# Reshaping a minibinder against Mu-like prophage protein gp16

The target is gp16, a protein from a Mu-like prophage in bacteria. Its binding site is mostly helical and joins two regions far apart in sequence. No experiment stands behind what follows: structures and binding outcomes alike are predictions.

Target sequence: MGMSLSADRRRALLGLAHKAAIDLGMDEQTRRMAQAAFAGHESLRDFSDEQLVAWCWELKRRGADIGIPAPAPLGGSGFGRPTPAQWATIERLVASLGLSDDGFRSFVKRTTGLDLPRFMTRADASKVITGLERWARSRGVDTRSKTRQAIEALMGDGDV

Starting binder, 86 residues: MSDKEVKKFFQRIFKKSYRLQKKYKVNKYVAEAFLTYIANFYIQALDLPESERKKFSEEKKKSLLKLLKKLIENAKKANKKKKKRQ

Co-folded model of the target and the binder:
Amino acid sequence: MGMSLSADRRRALLGLAHKAAIDLGMDEQTRRMAQAAFAGHESLRDFSDEQLVAWCWELKRRGADIGIPAPAPLGGSGFGRPTPAQWATIERLVASLGLSDDGFRSFVKRTTGLDLPRFMTRADASKVITGLERWARSRGVDTRSKTRQAIEALMGDGDV
Amino acid sequence: MSDKEVKKFFQRIFKKSYRLQKKYKVNKYVAEAFLTYIANFYIQALDLPESERKKFSEEKKKSLLKLLKKLIENAKKANKKKKKRQ
């Protein structure tokens, strides 16, 4: 069990991405071109779960007036369970790192000793978030940072 | 292909794309996404063994130029429609 999207959550995020593009003033063709430029697909239906989550966060970063609701908690909610904010952060980081469900499970096991993420406590989730953030920074896997460095390298002086 | 050769390869595509997207006033969100897409292929190429880089880079260049042409055509259509309304 990992961070793949339920059908209901995927449908909600598809609608949110469409609304976000409209908020940013994209007509249909501009939206399709931006999506192709972002992930290689004109249609959101062809985005992976990770690409869709990343795209929603990218549109929000670009100024879309959208709220990305927290995902359903894997092991339920309540006392001792990760908070909605923690699950939202985990979802974003997993998507940013491009982790499969197996990759996320492996990371949780290495970080907490738990075989299944649904058993995480709030303290476990805090450790996982810290580790995911550190992983992204230490390996340059933070897509925005490594990509920013690449953009700067490609924009640098040269024949134009 | 060495690291330097990969950089030069994608830099030519990147700078051509940047120039043309400004010239034809491509939507800012599309333009930023496309430049990012080029940069990500550059990163991916560097992650490949040197013997595999040329085939990968040439394939992505074809895809990128095809998409760039589409983005430019779309921008031209959009700008013409704005002129007619005014």
């Amino acid at each position: 069990m990992g961070m793949s999207l339920s059908a209901d959550r995927r449908r909600a995020l598809l609608g949110l991405a469409h609304k976000a593009a409209i908020d940013l003033g994209m007509d249909e063709q501009t939206r399709r071109m931006a999506q192709a430029a972002f992930a290689g697909h004109e249609s959101l239906r062809d985005f992976s779960d990770e690409q869709l989550v990343a795209w929603c966060w990218e549109l929000k970063r670009r100024g879309a007036d959208i709220g990305i609701p927290a995902p359903a908690p894997l092991g339920g909610s309540g006392f001792g369970r990760p908070t909605p904010a923690q699950w939202a952060t985990i979802e974003r980081l997993v998507a940013s790192l491009g982790l499969s469900d197996d990759g996320f499970r492996s990371f949780v096991k290495r970080t907490t000793g738990l075989d299944l993420p649904r058993f995480m406590t709030r303290a476990d989730a805090s450790k996982v978030i810290t580790g995911l953030e550190r992983w992204a920074r230490s390996r340059g896997v933070d897509t925005r940072s490594k990509t920013r460095q690449a953009i700067e390298a490609l924009m640098g002086d040269g024949d134009v | 292909m060495s690291d330097k050769e990969v950089k030069k390869f994608f830099q030519r595509i990147f700078k051509k794309s940047y120039r043309l997207q400004k010239k034809y006033k491509v939507n800012k969100y599309v333009a930023e996404a496309f430049l990012t897409y080029i940069a990500n292929f550059y990163i991916q190429a560097l992650d490949l063994p040197e013997s595999e880089r040329k085939k990968f880079s040439e394939e992505k260049k074809k895809s990128l130029l095809k998409l760039l042409k589409k983005l430019i055509e779309n921008a031209k259509k959009a700008n013409k429609k704005k002129k007619k309304r005014q």

One region takes in the target's Leu24 to Glu42 and the helix bearing Trp55 and Arg62; the other runs from Lys146 to Asp157. The binder's first helix lies against the latter region, its third against the former, and its second spans both.

## Variant 1

Swapping lysine 7 to isoleucine and tyrosine 37 to phenylalanine is likely neutral for binding, relative to the starting design. Ile7 rests on the target's Ala153 as the lysine does. Phe37 stays on target Gly40 while trading target Ala37 for Ala39, and the binder's Gln11 loses a backbone hydrogen bond to Leu154. Neither the charge nor the hydroxyl seems essential here. The start remains the running best.

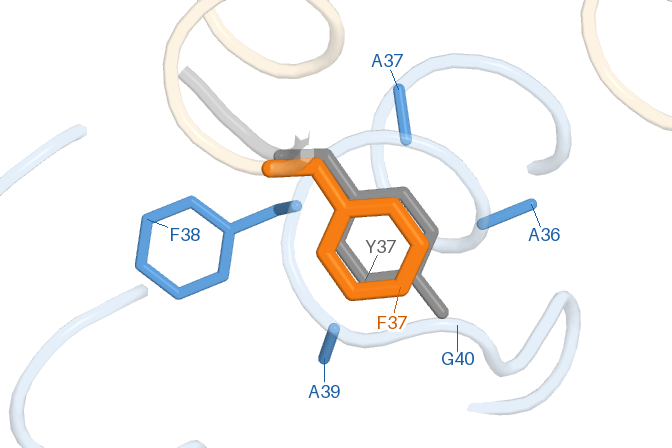
Tyrosine 37 to phenylalanine beside target Ala36 to Gly40, with the old side chain gray, the new one orange and target residues blue. Only one of the repeated predictions is pictured each time, with dashes for its possible hydrogen bonds; a bond that most other predictions lack is treated as absent in the text.

## Variant 2

The bottom line on arginine 19 to histidine: predicted binding is essentially unaffected. Neither side chain, on the binder's first helix, makes a lasting contact with the target, which probably explains the indifference. Arg19 stays.

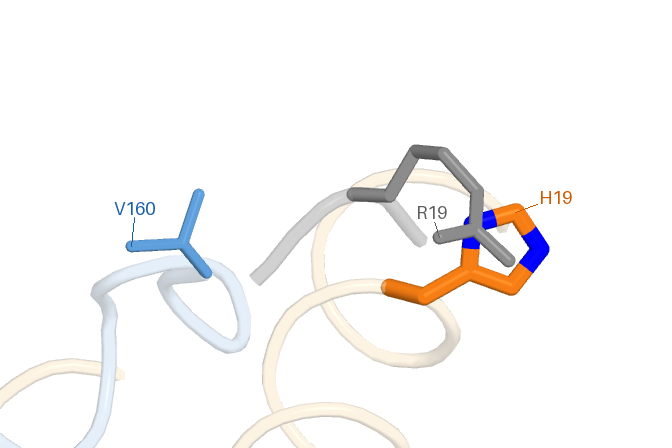
Arginine 19 to histidine, shown with target Val160.

## Variant 3

With phenylalanine 14 to valine and phenylalanine 34 to isoleucine, binding would probably be compromised. The binder's Phe14 covers the target's Ile151, Leu154 and Met155, while Phe34 meets Ala37. The variant has no reliable docked arrangement, so there are no new contacts to read. Smaller, branched side chains plausibly leave gaps, but either swap could be responsible. Both are dropped.

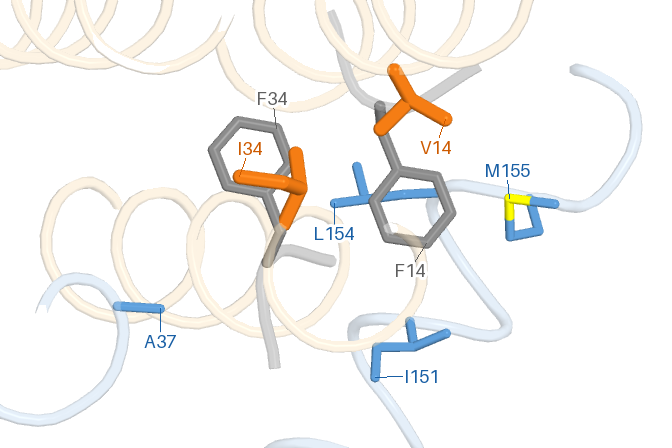
Phenylalanine 14 to valine and phenylalanine 34 to isoleucine, with target Ala37, Ile151, Leu154 and Met155.

## Variant 4

Tyrosine 29 to phenylalanine is likely to be highly beneficial for binding. The tyrosine, on the binder's second helix, touches the target's Leu24, Met26 and Arg62, and its backbone hydrogen-bonds to Arg62. Phenylalanine gives up that bond but keeps those neighbors and also reaches Trp55, Glu58 and Leu59. A hydroxyl is costly to bury without a partner, so I infer that removing it lets the ring settle into a largely greasy pocket.

The surrounding interface adjusts: the binder's Ala33 and Phe34 gain target Met33, and Thr36 gains target Ala37, while Asn27 and Val30 shed contacts. This becomes the running best.

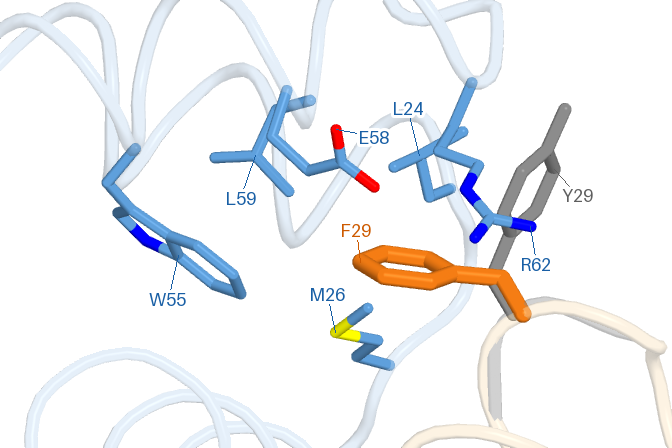
Tyrosine 29 to phenylalanine among target Leu24, Met26, Trp55, Glu58, Leu59 and Arg62, with the old binder laid onto the new pose.

## Variant 5

For leucine 67 to tyrosine, the bottom line is much poorer predicted binding. Leu67, on the binder's third helix, leans on the target's Met33, whereas tyrosine finds no stable partner. The long, polar-tipped ring presumably fits badly where a compact hydrocarbon sits comfortably. Leucine is kept.

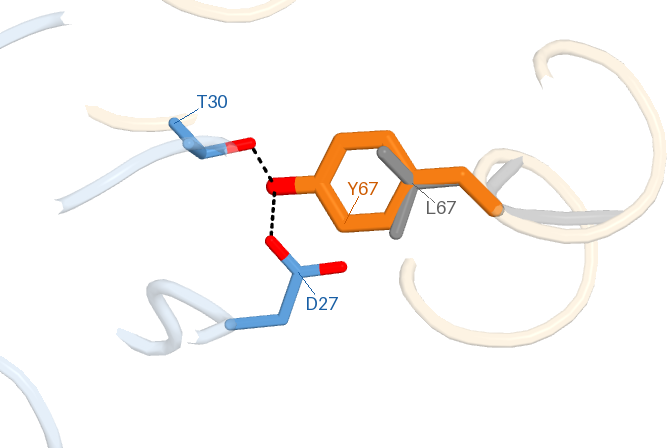
Leucine 67 to tyrosine with target Asp27 and Thr30, the old binder overlaid on the new pose.

## Variant 6

If tyrosine 37 to leucine were introduced, binding would probably suffer badly. In the running best, Tyr37 lies over the target's Met33 and Ala36; leucine touches only target Ala37. The binder's Phe29 also loses Trp55, Glu58 and Leu59. Since phenylalanine is tolerated in variant 1, albeit in a different background, the ring may be what keeps the second helix seated. Tyr37 stays.

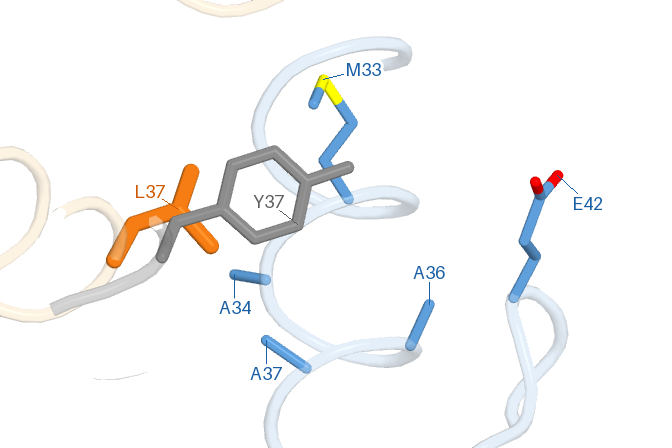
Tyrosine 37 to leucine, with target Met33, Ala34, Ala36, Ala37 and Glu42.

## Variant 7

Together, phenylalanine 10 to valine and alanine 33 to methionine are likely detrimental to binding. Val10 keeps the phenylalanine's contact with target Leu154. The binder's Ala33 sits against the target's Met33 and Ala34, but methionine reaches instead to Ala37, Phe38, Trp55 and Glu58. The binder shifts, and its Phe29 leaves Leu24. The extra bulk may be levering the helix out of place, though the valine could contribute. Neither swap is retained.

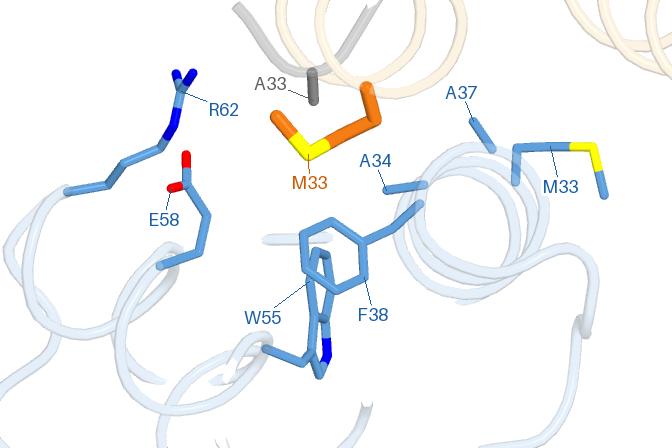
Alanine 33 to methionine, with target Met33, Ala34, Ala37, Phe38, Trp55, Glu58 and Arg62.

## Variant 8

Tyrosine 18 to lysine with lysine 70 to tyrosine comes down to poorer predicted binding. The binder's Tyr18 rests on the target's Met155 and Val160, whereas lysine only grazes Met155. Tyr70 abandons the lysine's salt bridge to target Asp27, lying against Met33 and Glu42 and hydrogen-bonding to the latter. The lost hydrophobic cover and lost charge pair may outweigh the new contacts, but their effects cannot be separated. The running best stands.

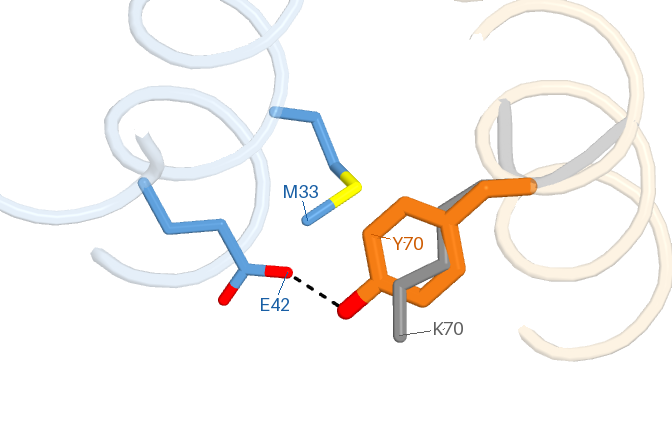
Lysine 70 to tyrosine with target Met33 and Glu42, the old binder superimposed on the new pose.

## Variant 9

Were glutamine 11 to arginine and lysine 70 to proline both made, binding would probably be severely compromised. The binder's Gln11 hydrogen-bonds to the backbone of target Ala153 and Leu154; arginine keeps the Leu154 bond and packing. Pro70 forfeits the salt bridge and hardly reaches Asp27, and the binder's Leu71 loses target Thr30. Proline disrupts helical hydrogen bonding, making it the natural suspect, though this pair cannot prove it. The variant is set aside.

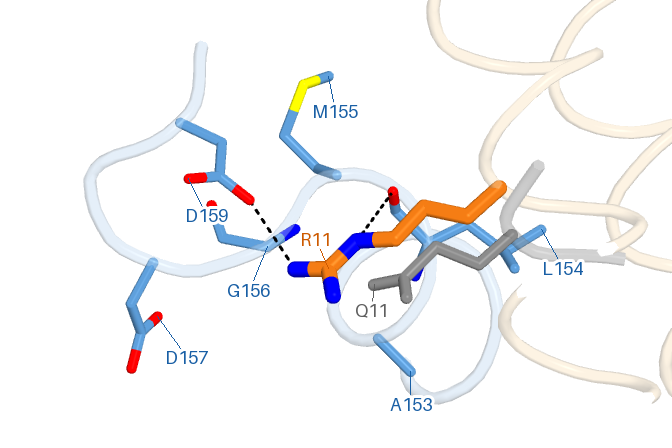
Glutamine 11 to arginine, with target Ala153 to Asp157 and Asp159.

## Variant 10

Glutamine 11 to arginine with valine 30 to isoleucine is likely beneficial for binding, relative to the running best. Arg11 still lies on the target's Leu154, and its backbone partners are Ala153 and Gly156, where glutamine's are Ala153 and Leu154. Carbonyls exposed at a helix end suit a positively charged donor. Ile30 keeps valine's contact with target Thr30 and extends to Met26, plausibly filling space beside the binder's Phe29.

Neither swap can claim sole credit, but arginine's presence here strengthens the case against proline in variant 9. Both join the new running best.

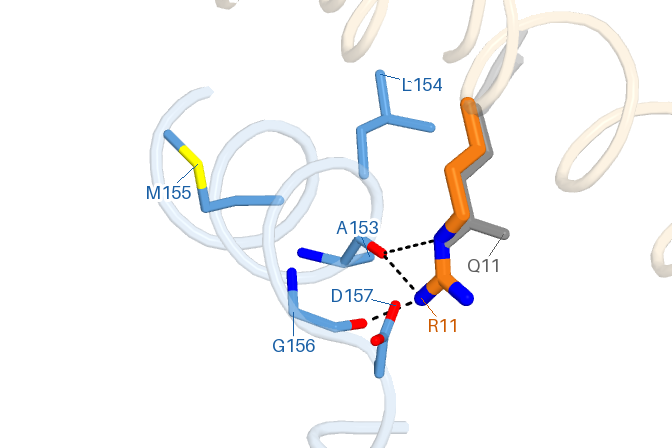
Glutamine 11 to arginine, beside target Ala153 to Asp157.

## Variant 11

The verdict on phenylalanine 29 to arginine is far poorer predicted binding. The binder's Phe29 occupies the pocket lined by target Leu24, Met26, Trp55 and Leu59, and with arginine no dependable pose emerges. Burying a charge there, next to the target's Arg62, is presumably too costly even with Glu58 nearby. Phe29 remains.

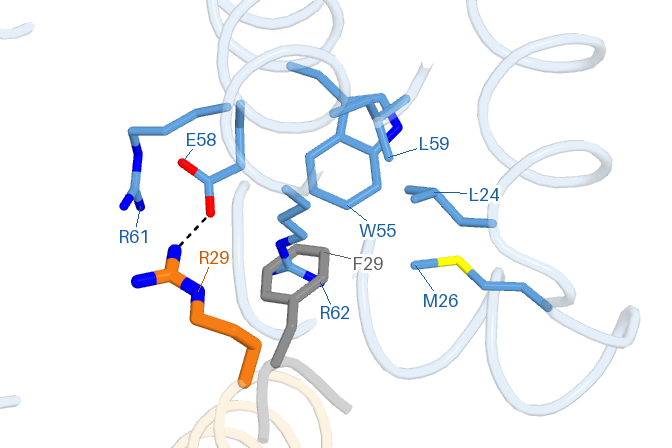
Phenylalanine 29 to arginine, with target Leu24, Met26, Trp55, Glu58, Leu59, Arg61 and Arg62.

## Variant 12

If arginine 11 to lysine were made, binding would probably be about the same. Lysine loses the hydrogen bonds to the target's Ala153 and Gly156 but still lies along Leu154. Those bonds therefore look dispensable, and the aliphatic stem or shared positive charge may matter more. Arg11 is retained.

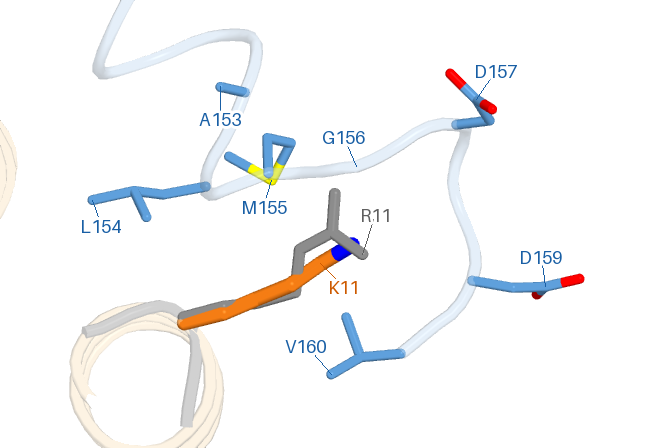
Arginine 11 to lysine, with target Ala153 to Asp157, Asp159 and Val160.

## Variant 13

Glutamate 32 to glutamine plus alanine 39 to leucine is likely very detrimental to binding. The binder's Glu32 forms a salt bridge with target Arg62, which glutamine reduces to a hydrogen bond. The binder's Ala39 nestles against target Ala150 and Ile151, yet the larger leucine holds no consistent contact. Lys7, Phe10 and Tyr18 on the binder's first helix also lose contacts. That suggests leucine pries this side open, although the weakened electrostatics may share the blame. Both swaps are discarded.

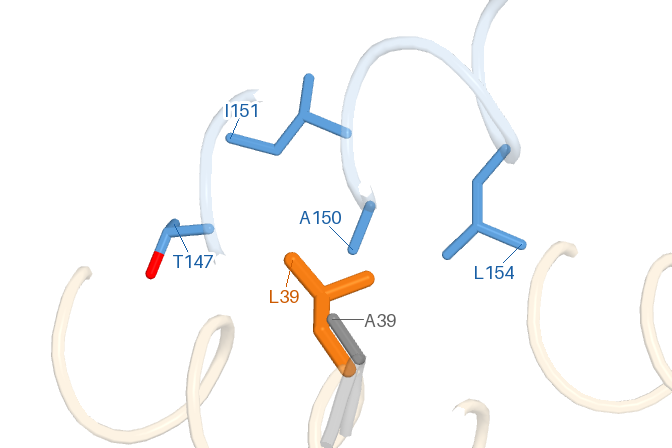
Alanine 39 to leucine, with target Thr147, Ala150, Ile151 and Leu154.

## Variant 14

The upshot of phenylalanine 14 to arginine and tyrosine 18 to alanine is much poorer predicted binding. Both binder rings cover the target's Met155, with Phe14 also on Ile151 and Leu154. The variant cannot be placed with confidence. As in variants 3 and 8, removing first-helix aromatics accompanies a loss, though never in isolation. A charge and a methyl group probably cover this hydrophobic patch poorly, and both rings stay.

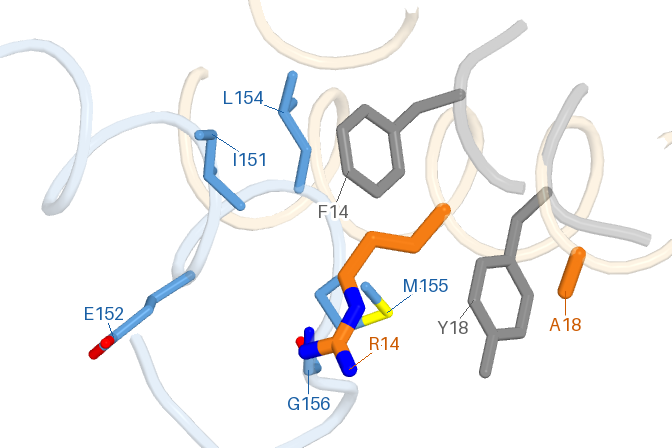
Phenylalanine 14 to arginine and tyrosine 18 to alanine, laid onto the earlier pose, with target Ile151, Glu152, Leu154, Met155 and Gly156.

## Variant 15

With lysine 70 to histidine, binding would probably improve. The binder's Lys70 makes a salt bridge to target Asp27; histidine both hydrogen-bonds to and rests against Asp27 and Gln29. A compact polar ring seems to suit this edge better than a flexible lysine, or than the larger tyrosine, which turns toward Glu42 in variant 8. This becomes the running best.

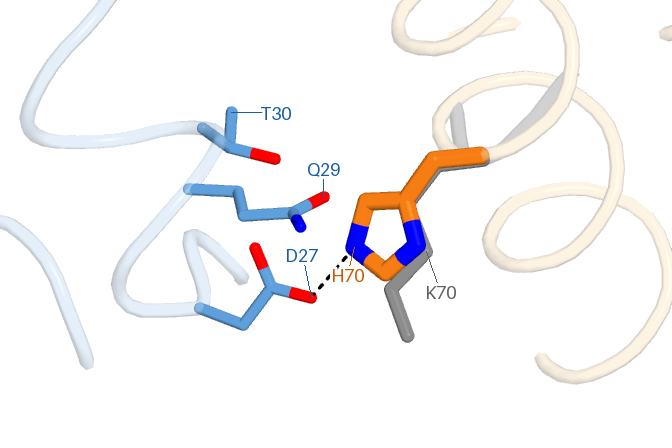
Lysine 70 to histidine, with target Asp27, Gln29 and Thr30.

## What this target wants

The best design overall is variant 15, carrying Arg11, Phe29, Ile30 and His70, and it is predicted to bind far better than the start.

Final binder: MSDKEVKKFFRRIFKKSYRLQKKYKVNKFIAEAFLTYIANFYIQALDLPESERKKFSEEKKKSLLKLLKHLIENAKKANKKKKKRQ

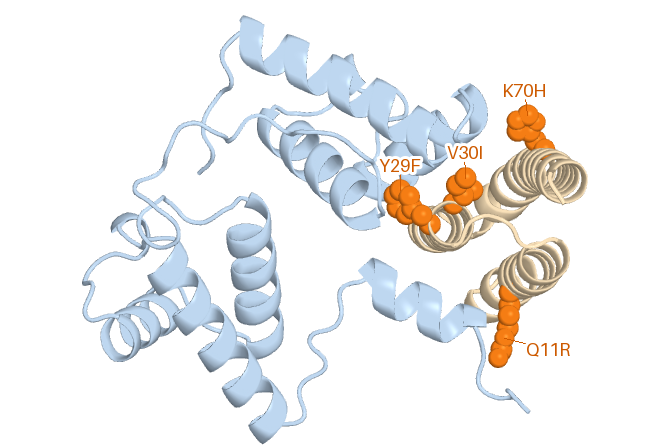
The final complex, with the target pale blue, the binder pale orange and side chains that differ from the start as orange spheres.

Above all, the predictions favor phenylalanine at binder position 29, in the pocket formed by target Leu24, Met26, Trp55 and Leu59. They also favor an aromatic ring at binder position 37 and leucine at 67, both against target Met33. Evidence from paired swaps supports aromatics at binder positions 14 and 18 over target Met155, alanines at the close approaches of 33 and 39, isoleucine at 30, and glutamate at 32 opposite target Arg62.

At the edges, histidine is preferred at binder position 70, by target Asp27 and Gln29, while arginine or lysine serves at 11. Avoid a hydroxyl or positive charge at 29, leucine at 37, tyrosine at 67 and, more tentatively, added bulk at 33 or 39 and proline in the third helix.